User: The target is a winged helix-turn-helix transcriptional regulator from Sphingomonadaceae: MCVETNLIGDVPLRQAESDEIFHHLTRRWVLQILMALNSRQMRFTCLRRAIPKVSANVLTARLRELETARLITRTNLPPPTVYQVYELGPLAQDLRPALDHLEHWKLHLSEFNRSTPLDDEQ

The starting design is a 69-residue minibinder: MEIFEEMRRIAEETEDGGSRLLLALAGLLYFPESEISDEVYDRLVEAIATNENLEDIIDEWERIIEEAQ

Predicted starting complex, target first:
């Protein structure tokens, strides 16, 4: 009947709240975790360095949530190594192009912010 | 230059709904690198869920951030 179905063809931003994946992606720190793992697999300590403002307890909780949602996996490296790494899980592989775009905009906005708020003399 | 003007400029270049969501998520990435509370962050997320277009989301974010400062 009506051809203005953009609210169906494009998930309207209002409806994104009911999407379970939207709720996972918008938990604080999750996008940063996924963006870091988009570049390479990482140990817990490497994730801490990539996201210096997140506490260890919060990072642990987010990693458990993401693992349960199958957005990341935790893998033991083959012997003789004894440590675990995190990597993007199979459900997150389709997100890689979006994560690349997010990295681009994050870098752009960060460069804009650096030239504006703290370099008052330079 | 105000960061919200830059976000509005980027929004003008982006017309499809999937890219609009990506821009909103990119905006969320910018704010956690600053000193905002979890409560302010949750308001930024709520603005995405309650507004039908990206320009309204950015306007709401500007209000939220200015109130928090």
């Amino acid at each position: 009947m009506c051809v203005e179905t953009n609210l169906i063809g494009d998930v309207p931003l209002r409806q994104a709240e009911s999407d379970e994946i939207f709720h996972h992606l918008t938990r604080r720190w999750v996008l940063q975790i996924l963006m870091a793992l988009n570049s390479r697999q990482m140990r817990f300590t490497c994730l801490r360095r990539a996201i210096p403002k997140v506490s260890a307890n919060v990072l642990t909780a987010r990693l458990r949530e993401l693992e349960t949602a199958r957005l990341i996996t935790r893998t033991n490296l083959p012997p003789p190594t004894v440590y675990q790494v995190y990597e993007l899980g199979p459900l997150a592989q389709d997100l890689r192009p979006a994560l690349d775009h997010l990295e681009h905009w994050k870098l752009h906005l960060s460069e804009f912010n650096r030239s504006t708020p703290l370099d008052d003399e330079q | 230059m105000e960061i919200f003007e830059e976000m509005r400029r980027i929004a003008e270049e982006t017309e499809d709904g999937g890219s609009r969501l990506l821009l909103a998520l990119a905006g969320l990435l910018y704010f956690p690198e600053s000193e905002i509370s979890d409560e302010v962050y949750d308001r930024l997320v709520e603005a995405i869920a309650t507004n039908e277009n990206l320009e309204d989301i950015i306007d709401e974010w500007e209000r939220i951030i200015e109130e928090a400062q």

Where do they meet?

Model: Binder helices 1 and 2 cover a largely hydrophobic target surface including Leu31, Leu102, Trp105, Leu109 and Phe112. Helix 3 reaches target Phe22, Thr26 and Arg28. All structures and binding outcomes here are computed estimates, not measurements.

User: How does a mutant with Glu33Pro and Glu52Tyr compare with the start?

Model: Predicted binding is essentially unchanged, so the start remains the incumbent, the design to build on. In helix 2, proline trades a salt bridge to target Lys106 for packing on target Arg28 and Trp29 and a backbone hydrogen bond, which may compensate. Loop position 52 makes no lasting contact.

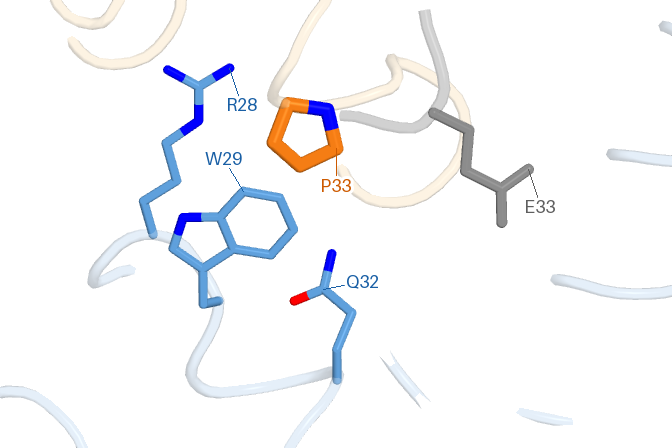
Glu33Pro is shown near target Arg28, Trp29 and Gln32, with the old side chain gray, the new orange and target residues blue. These views use one predicted model apiece and draw its polar contacts as dashes; the text goes by what most predictions agree on, which may be fewer bonds.

User: What about Glu2Ile, Leu23Phe and Tyr30Gln?

Model: The mutant is about level by the score. Binder Gln30 replaces the ring's contacts at target Leu109 and Asn113 with its own, adding hydrogen bonds to the target backbone. Binder Phe23 still meets target Trp105, and position 2 stays peripheral.

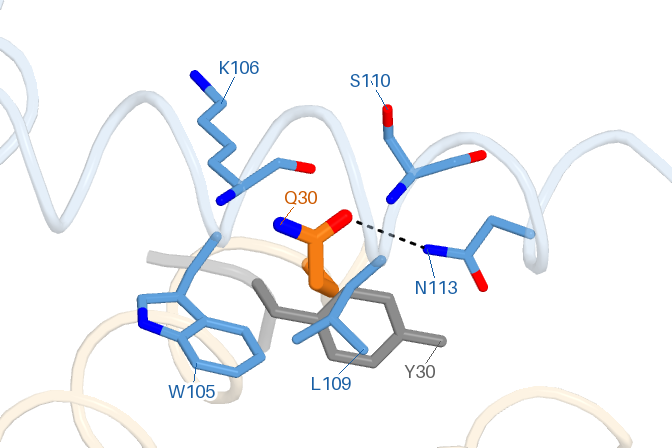
Tyr30Gln appears with target Lys106, Leu109, Ser110 and Asn113.

User: And Tyr41Gln with Asn53Asp?

Model: Predicted binding is sharply reduced. Binder Tyr41, in helix 3, hydrogen-bonds to the target Thr26 backbone and rests against target Arg28. Loop position 53 lacks stable contacts, making the lost tyrosine the likelier cause, but the mutant cannot be placed reliably.

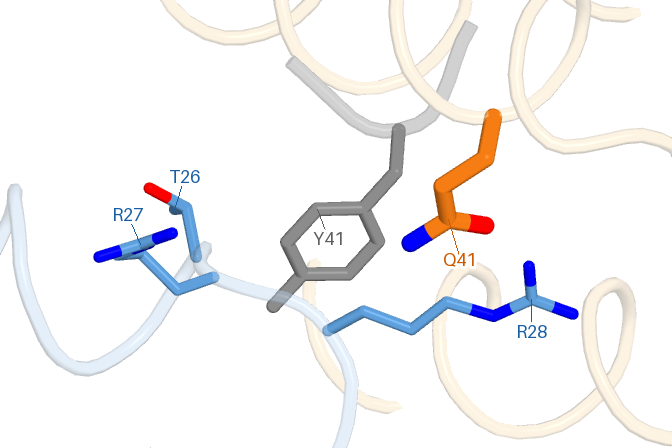
Tyr41Gln appears with target Thr26, Arg27 and Arg28.

User: Glu2Val and Asn51Leu?

Model: These loop edits leave predicted binding about unchanged. Valine packs against target Phe112, which glutamate only grazed, while binder position 51 stays off the interface.

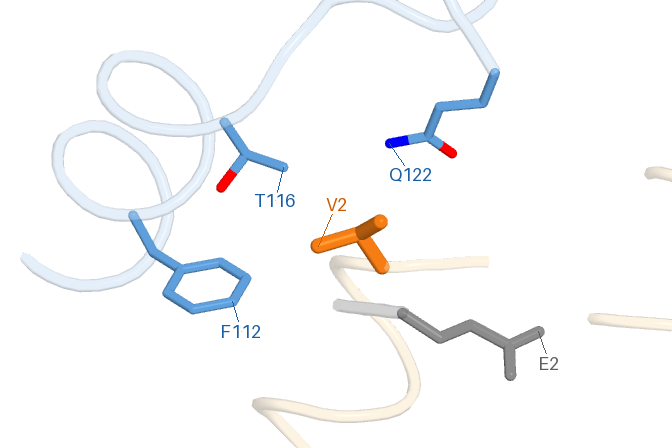
Glu2Val is drawn with target Phe112 and Thr116.

User: Leu25Ala with Tyr30Phe?

Model: This mutant is inferior by the score. Alanine scarcely reaches target Leu31 and Leu102, where leucine packed, and phenylalanine lacks the hydroxyl for hydrogen bonding to target Asn113. Either loss from helix 2 could matter.

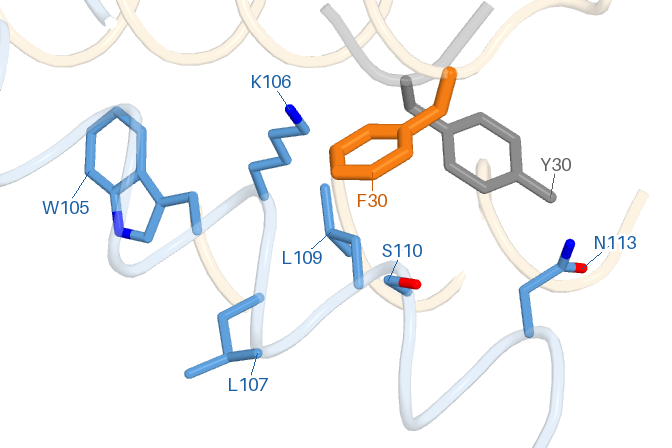
Tyr30Phe is shown near target Leu109, Ser110 and Asn113.

User: What about Glu35Gly and Glu52Pro?

Model: Predicted binding is improved, and both edits enter the incumbent. Neither glutamate held a steady contact; glycine merely brushes target Arg28 and Lys53, and proline stays clear. The contacts do not explain the gain, though loop shape might.

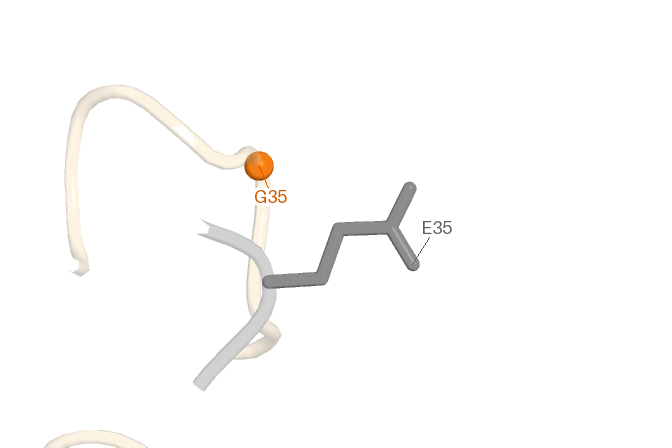
Glu35Gly is shown with no target residue near enough to draw.

User: Met1Ser and Pro32Ala?

Model: This mutant is far superior by the score and becomes the incumbent. Binder position 32 exchanges packing on target Trp29 for a backbone hydrogen bond to target Arg28. The binder shifts, bringing its Leu29 against target Leu102 and its Tyr30 against target Leu109 and Ser110. Removing proline may relax helix 2, although Met1Ser, without steady contacts, could contribute.

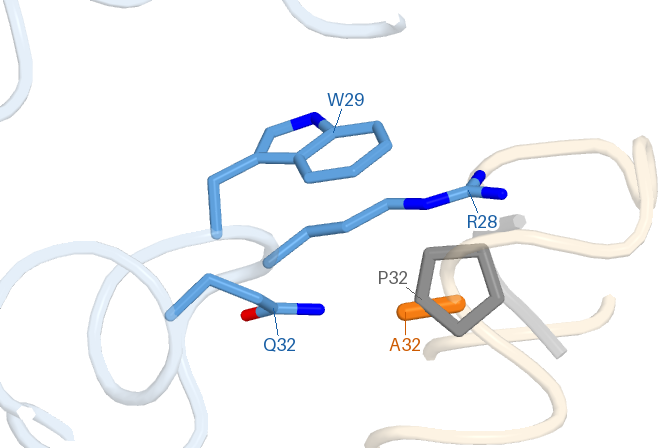
Pro32Ala appears with target Arg28, Trp29 and Gln32.

User: Leu23Ile and Val45Ile?

Model: The pair is predicted to weaken binding. Binder position 23 still meets target Trp105, and position 45 target Phe22 and Thr26. However, binder Leu22 loses target Trp105, suggesting a disturbed fit.

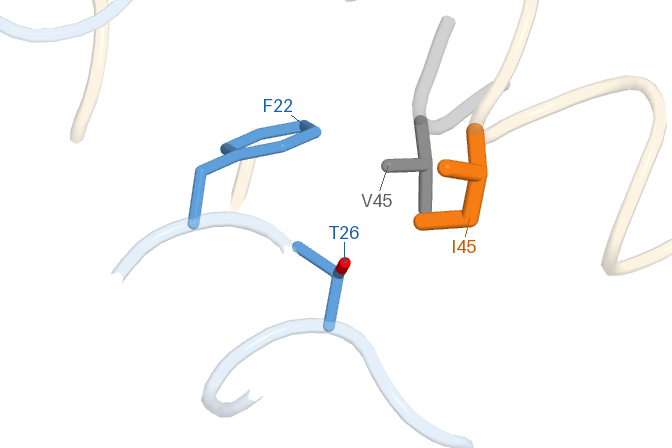
Val45Ile is drawn with target Phe22 and Thr26.

User: How do Gly27Leu, Leu28Phe and Ile36Thr fare?

Model: Predicted binding is greatly reduced. Leucine gains packing on target Leu109 and threonine another hydrogen bond to target Arg28, but phenylalanine nearly loses target Thr26. Contacts with target Phe22 and Ser110 also lapse, perhaps because a bulkier helix 2 seats poorly.

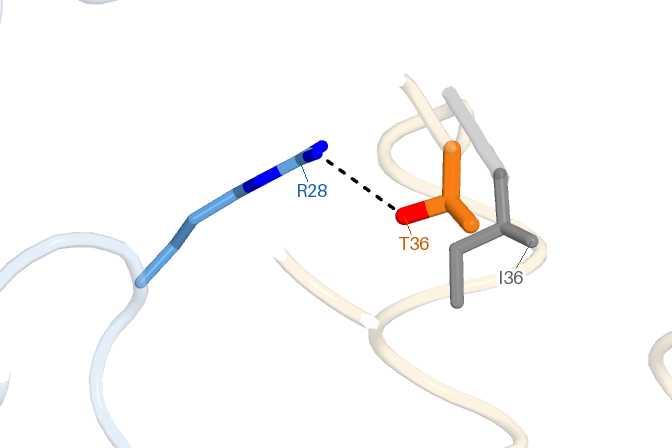
Ile36Thr is shown beside target Arg28.

User: Glu6Tyr with Tyr30Gln?

Model: By the score, this mutant is inferior. In helix 1, the new tyrosine keeps the hydrogen bond to target His108 and packs more widely, but glutamine loses target Ser110 and Asn113 as the binder moves. Tyr30Gln was tolerated earlier, so context may matter.

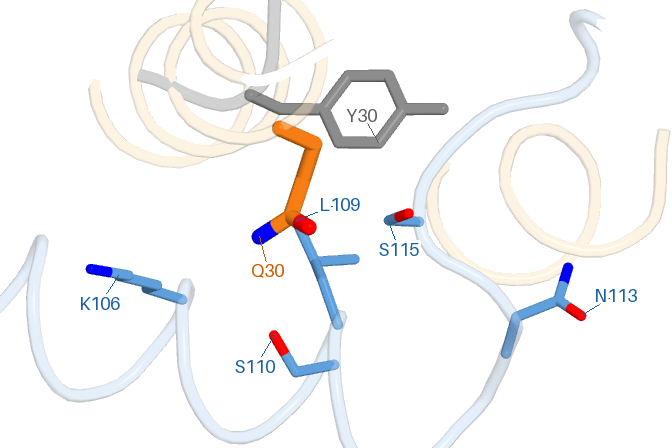
Tyr30Gln appears with target Leu109, Ser110 and Asn113.

User: Glu6Asp and Leu28Tyr?

Model: They are predicted to weaken binding severely. The original residues contact target His108 and Thr26, respectively. With no dependable model of the mutant complex, short reach or crowding remains a guess.

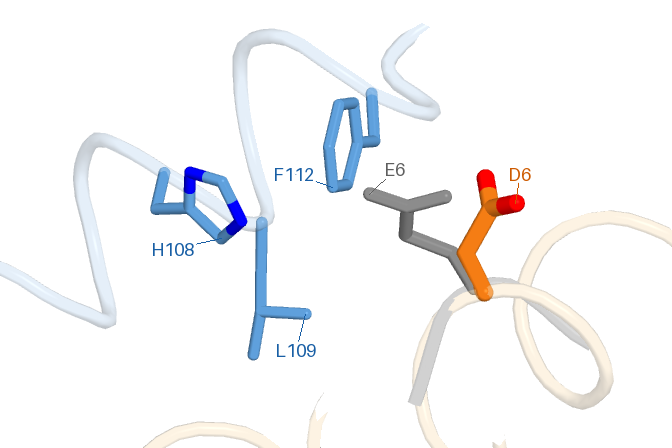
Glu6Asp is drawn with target His108, Leu109 and Phe112.

User: And Glu2Asn, Leu29Ile and Ile36Val?

Model: Together they are predicted to strengthen binding, and all join the incumbent. Isoleucine keeps leucine's contacts with target Leu31, Gln32, Met35, Leu102 and Lys106, valine retains the backbone bond to target Arg28, and asparagine eases away from target Phe112. No new contact accounts for the gain.

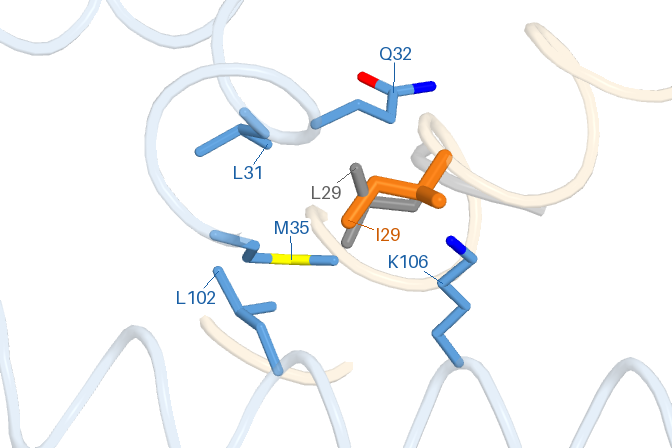
Leu29Ile is shown among target Leu31, Gln32, Met35, Leu102 and Lys106.

User: Met7Ser with Leu28Val?

Model: The mutant is far inferior by the score. Serine loses target Leu109 and valine loses target Thr26. The binder shifts, and its Ile3 and Tyr30 also leave target Leu109, suggesting that the larger side chains help seat it.

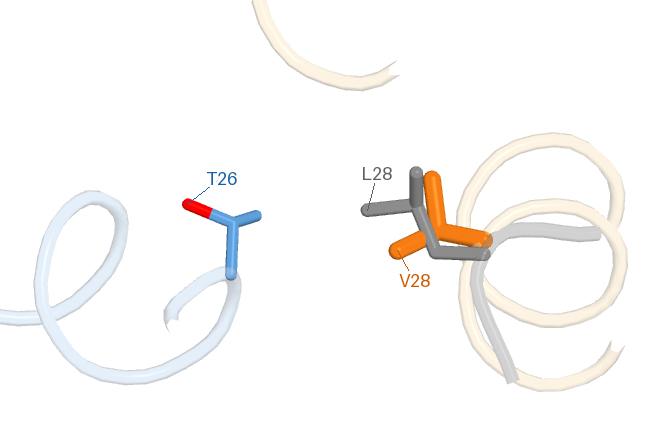
Leu28Val appears beside target Thr26.

User: Ile29Lys and Glu33Asp?

Model: Predicted binding is much reduced. Lysine gives up target Leu31 and Leu102 and brings positive charge near target Lys106, while the shorter aspartate loses its salt bridge there. Repulsion plausibly compounds the lost packing.

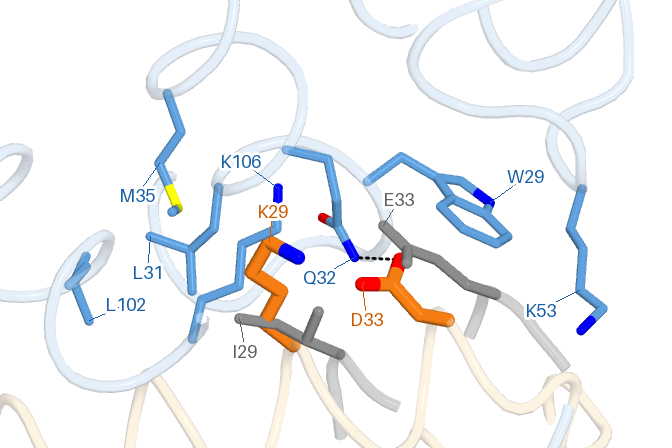
Ile29Lys and Glu33Asp are drawn with target Leu31, Gln32, Lys53 and Lys106.

User: What about Leu22Gln, Glu33Ile and Ser34Lys?

Model: These edits are predicted to weaken binding greatly. Glutamine hydrogen-bonds to target His101 but abandons target Ala98 and Leu102, and isoleucine cannot form the salt bridge to target Lys106. The new lysine's backbone bond to target Lys53 apparently cannot compensate.

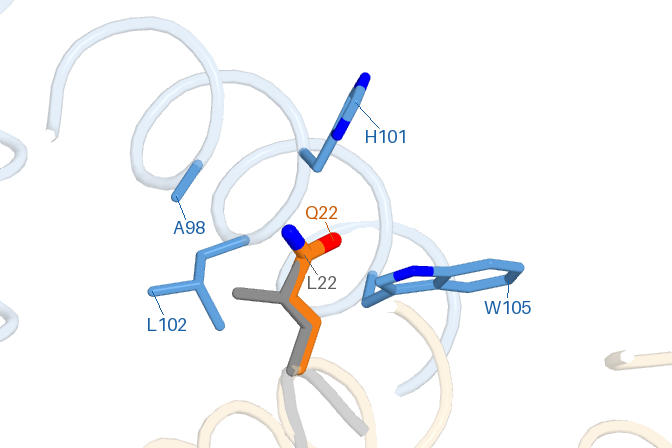
Leu22Gln appears with target Ala98, His101 and Leu102.

User: Leu21Phe and Asp38Glu?

Model: The mutant roughly ties by the score, so the incumbent stays. Phenylalanine packs more fully on target Phe22, and either acid forms a salt bridge with target Arg28.

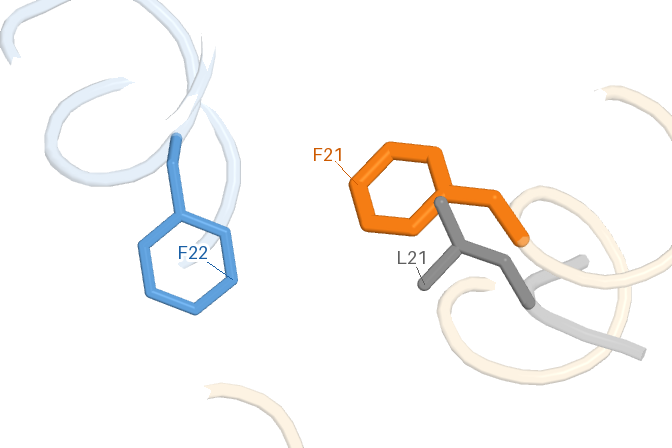
Leu21Phe is shown beside target Phe22.

User: Asn2Val, Leu22Trp and Tyr41Asp?

Model: Predicted binding is steeply reduced. Valine gains packing on target Phe112 and Thr116, but tryptophan loses target His101. Aspartate trades the bond to the target Thr26 backbone for a salt bridge with target Arg28. Charge pairing may be a poor substitute for fit.

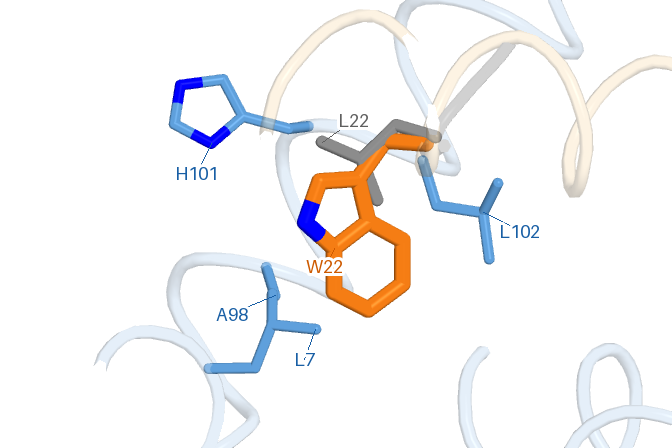
Leu22Trp is drawn with target Ala98, His101 and Leu102.

User: Ser1Lys, Glu33Asn and Val45Thr?

Model: This combination is inferior by the score. Asparagine loses the links to target Gln32 and Lys106, a plausible cost. The more polar threonine still meets target Thr26, and binder position 1 loses only a glancing contact.

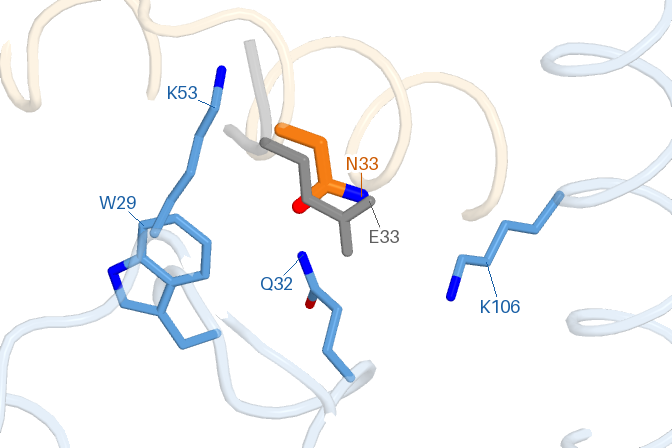
Glu33Asn appears with target Gln32, Lys53 and Lys106.

User: Asn2His and Gly35Asp?

Model: Predicted binding is practically unchanged, and neither edit is kept. Histidine packs against target Phe112 and aspartate pairs with target Lys53, but binder Tyr30 leaves target Leu109, possibly cancelling those gains.

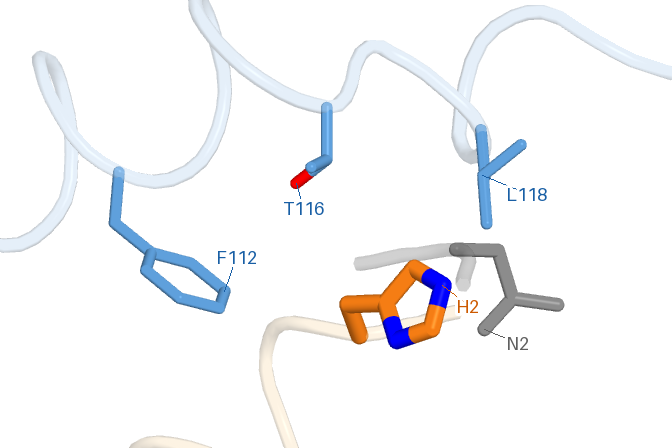
Asn2His is shown near target Phe112, Thr116 and Leu118.

User: Which design is best overall?

Model: The incumbent, carrying Met1Ser, Glu2Asn, Leu29Ile, Pro32Ala, Glu35Gly, Ile36Val and Glu52Pro, is far superior to the start by the score, with a confidently modelled interface: SNIFEEMRRIAEETEDGGSRLLLALAGLIYFAESGVSDEVYDRLVEAIATNPNLEDIIDEWERIIEEAQ

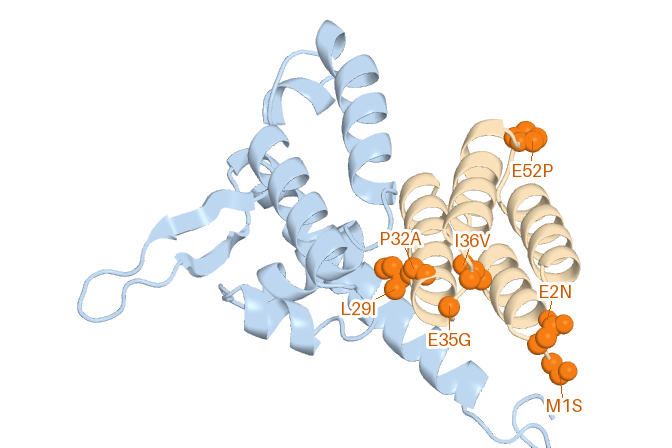
The final complex shows the target pale blue, the binder pale orange and side chains changed from the start as orange spheres.

User: What does this target want from a binder?

Model: The predictions favor fitted aliphatic side chains along binder helix 2: Leu22 against target Ala98 and Leu102, Leu25 and Ile29 against target Leu31, and Leu28 against target Thr26. Binder Ile3 and Met7 cover target Leu109, while binder Ile10, Leu23 and Ala26 cover target Trp105.

Around that core, they favor binder Tyr41 bonding to the target Thr26 backbone, Tyr30 to target Asn113 and Glu6 to target His108, with an acid at binder position 38 and backbone bonds engaging target Arg28. Binder Glu33 suits target Lys106, though proline was tolerated there early on. Alanine appears preferable to proline at binder position 32.

Every mutant combines edits, so individual preferences are inferences. Still, the predictions argue against resizing binder Leu28, replacing Tyr41 with a smaller polar residue, making position 22 polar or bulky, and placing positive charge beside target Lys106.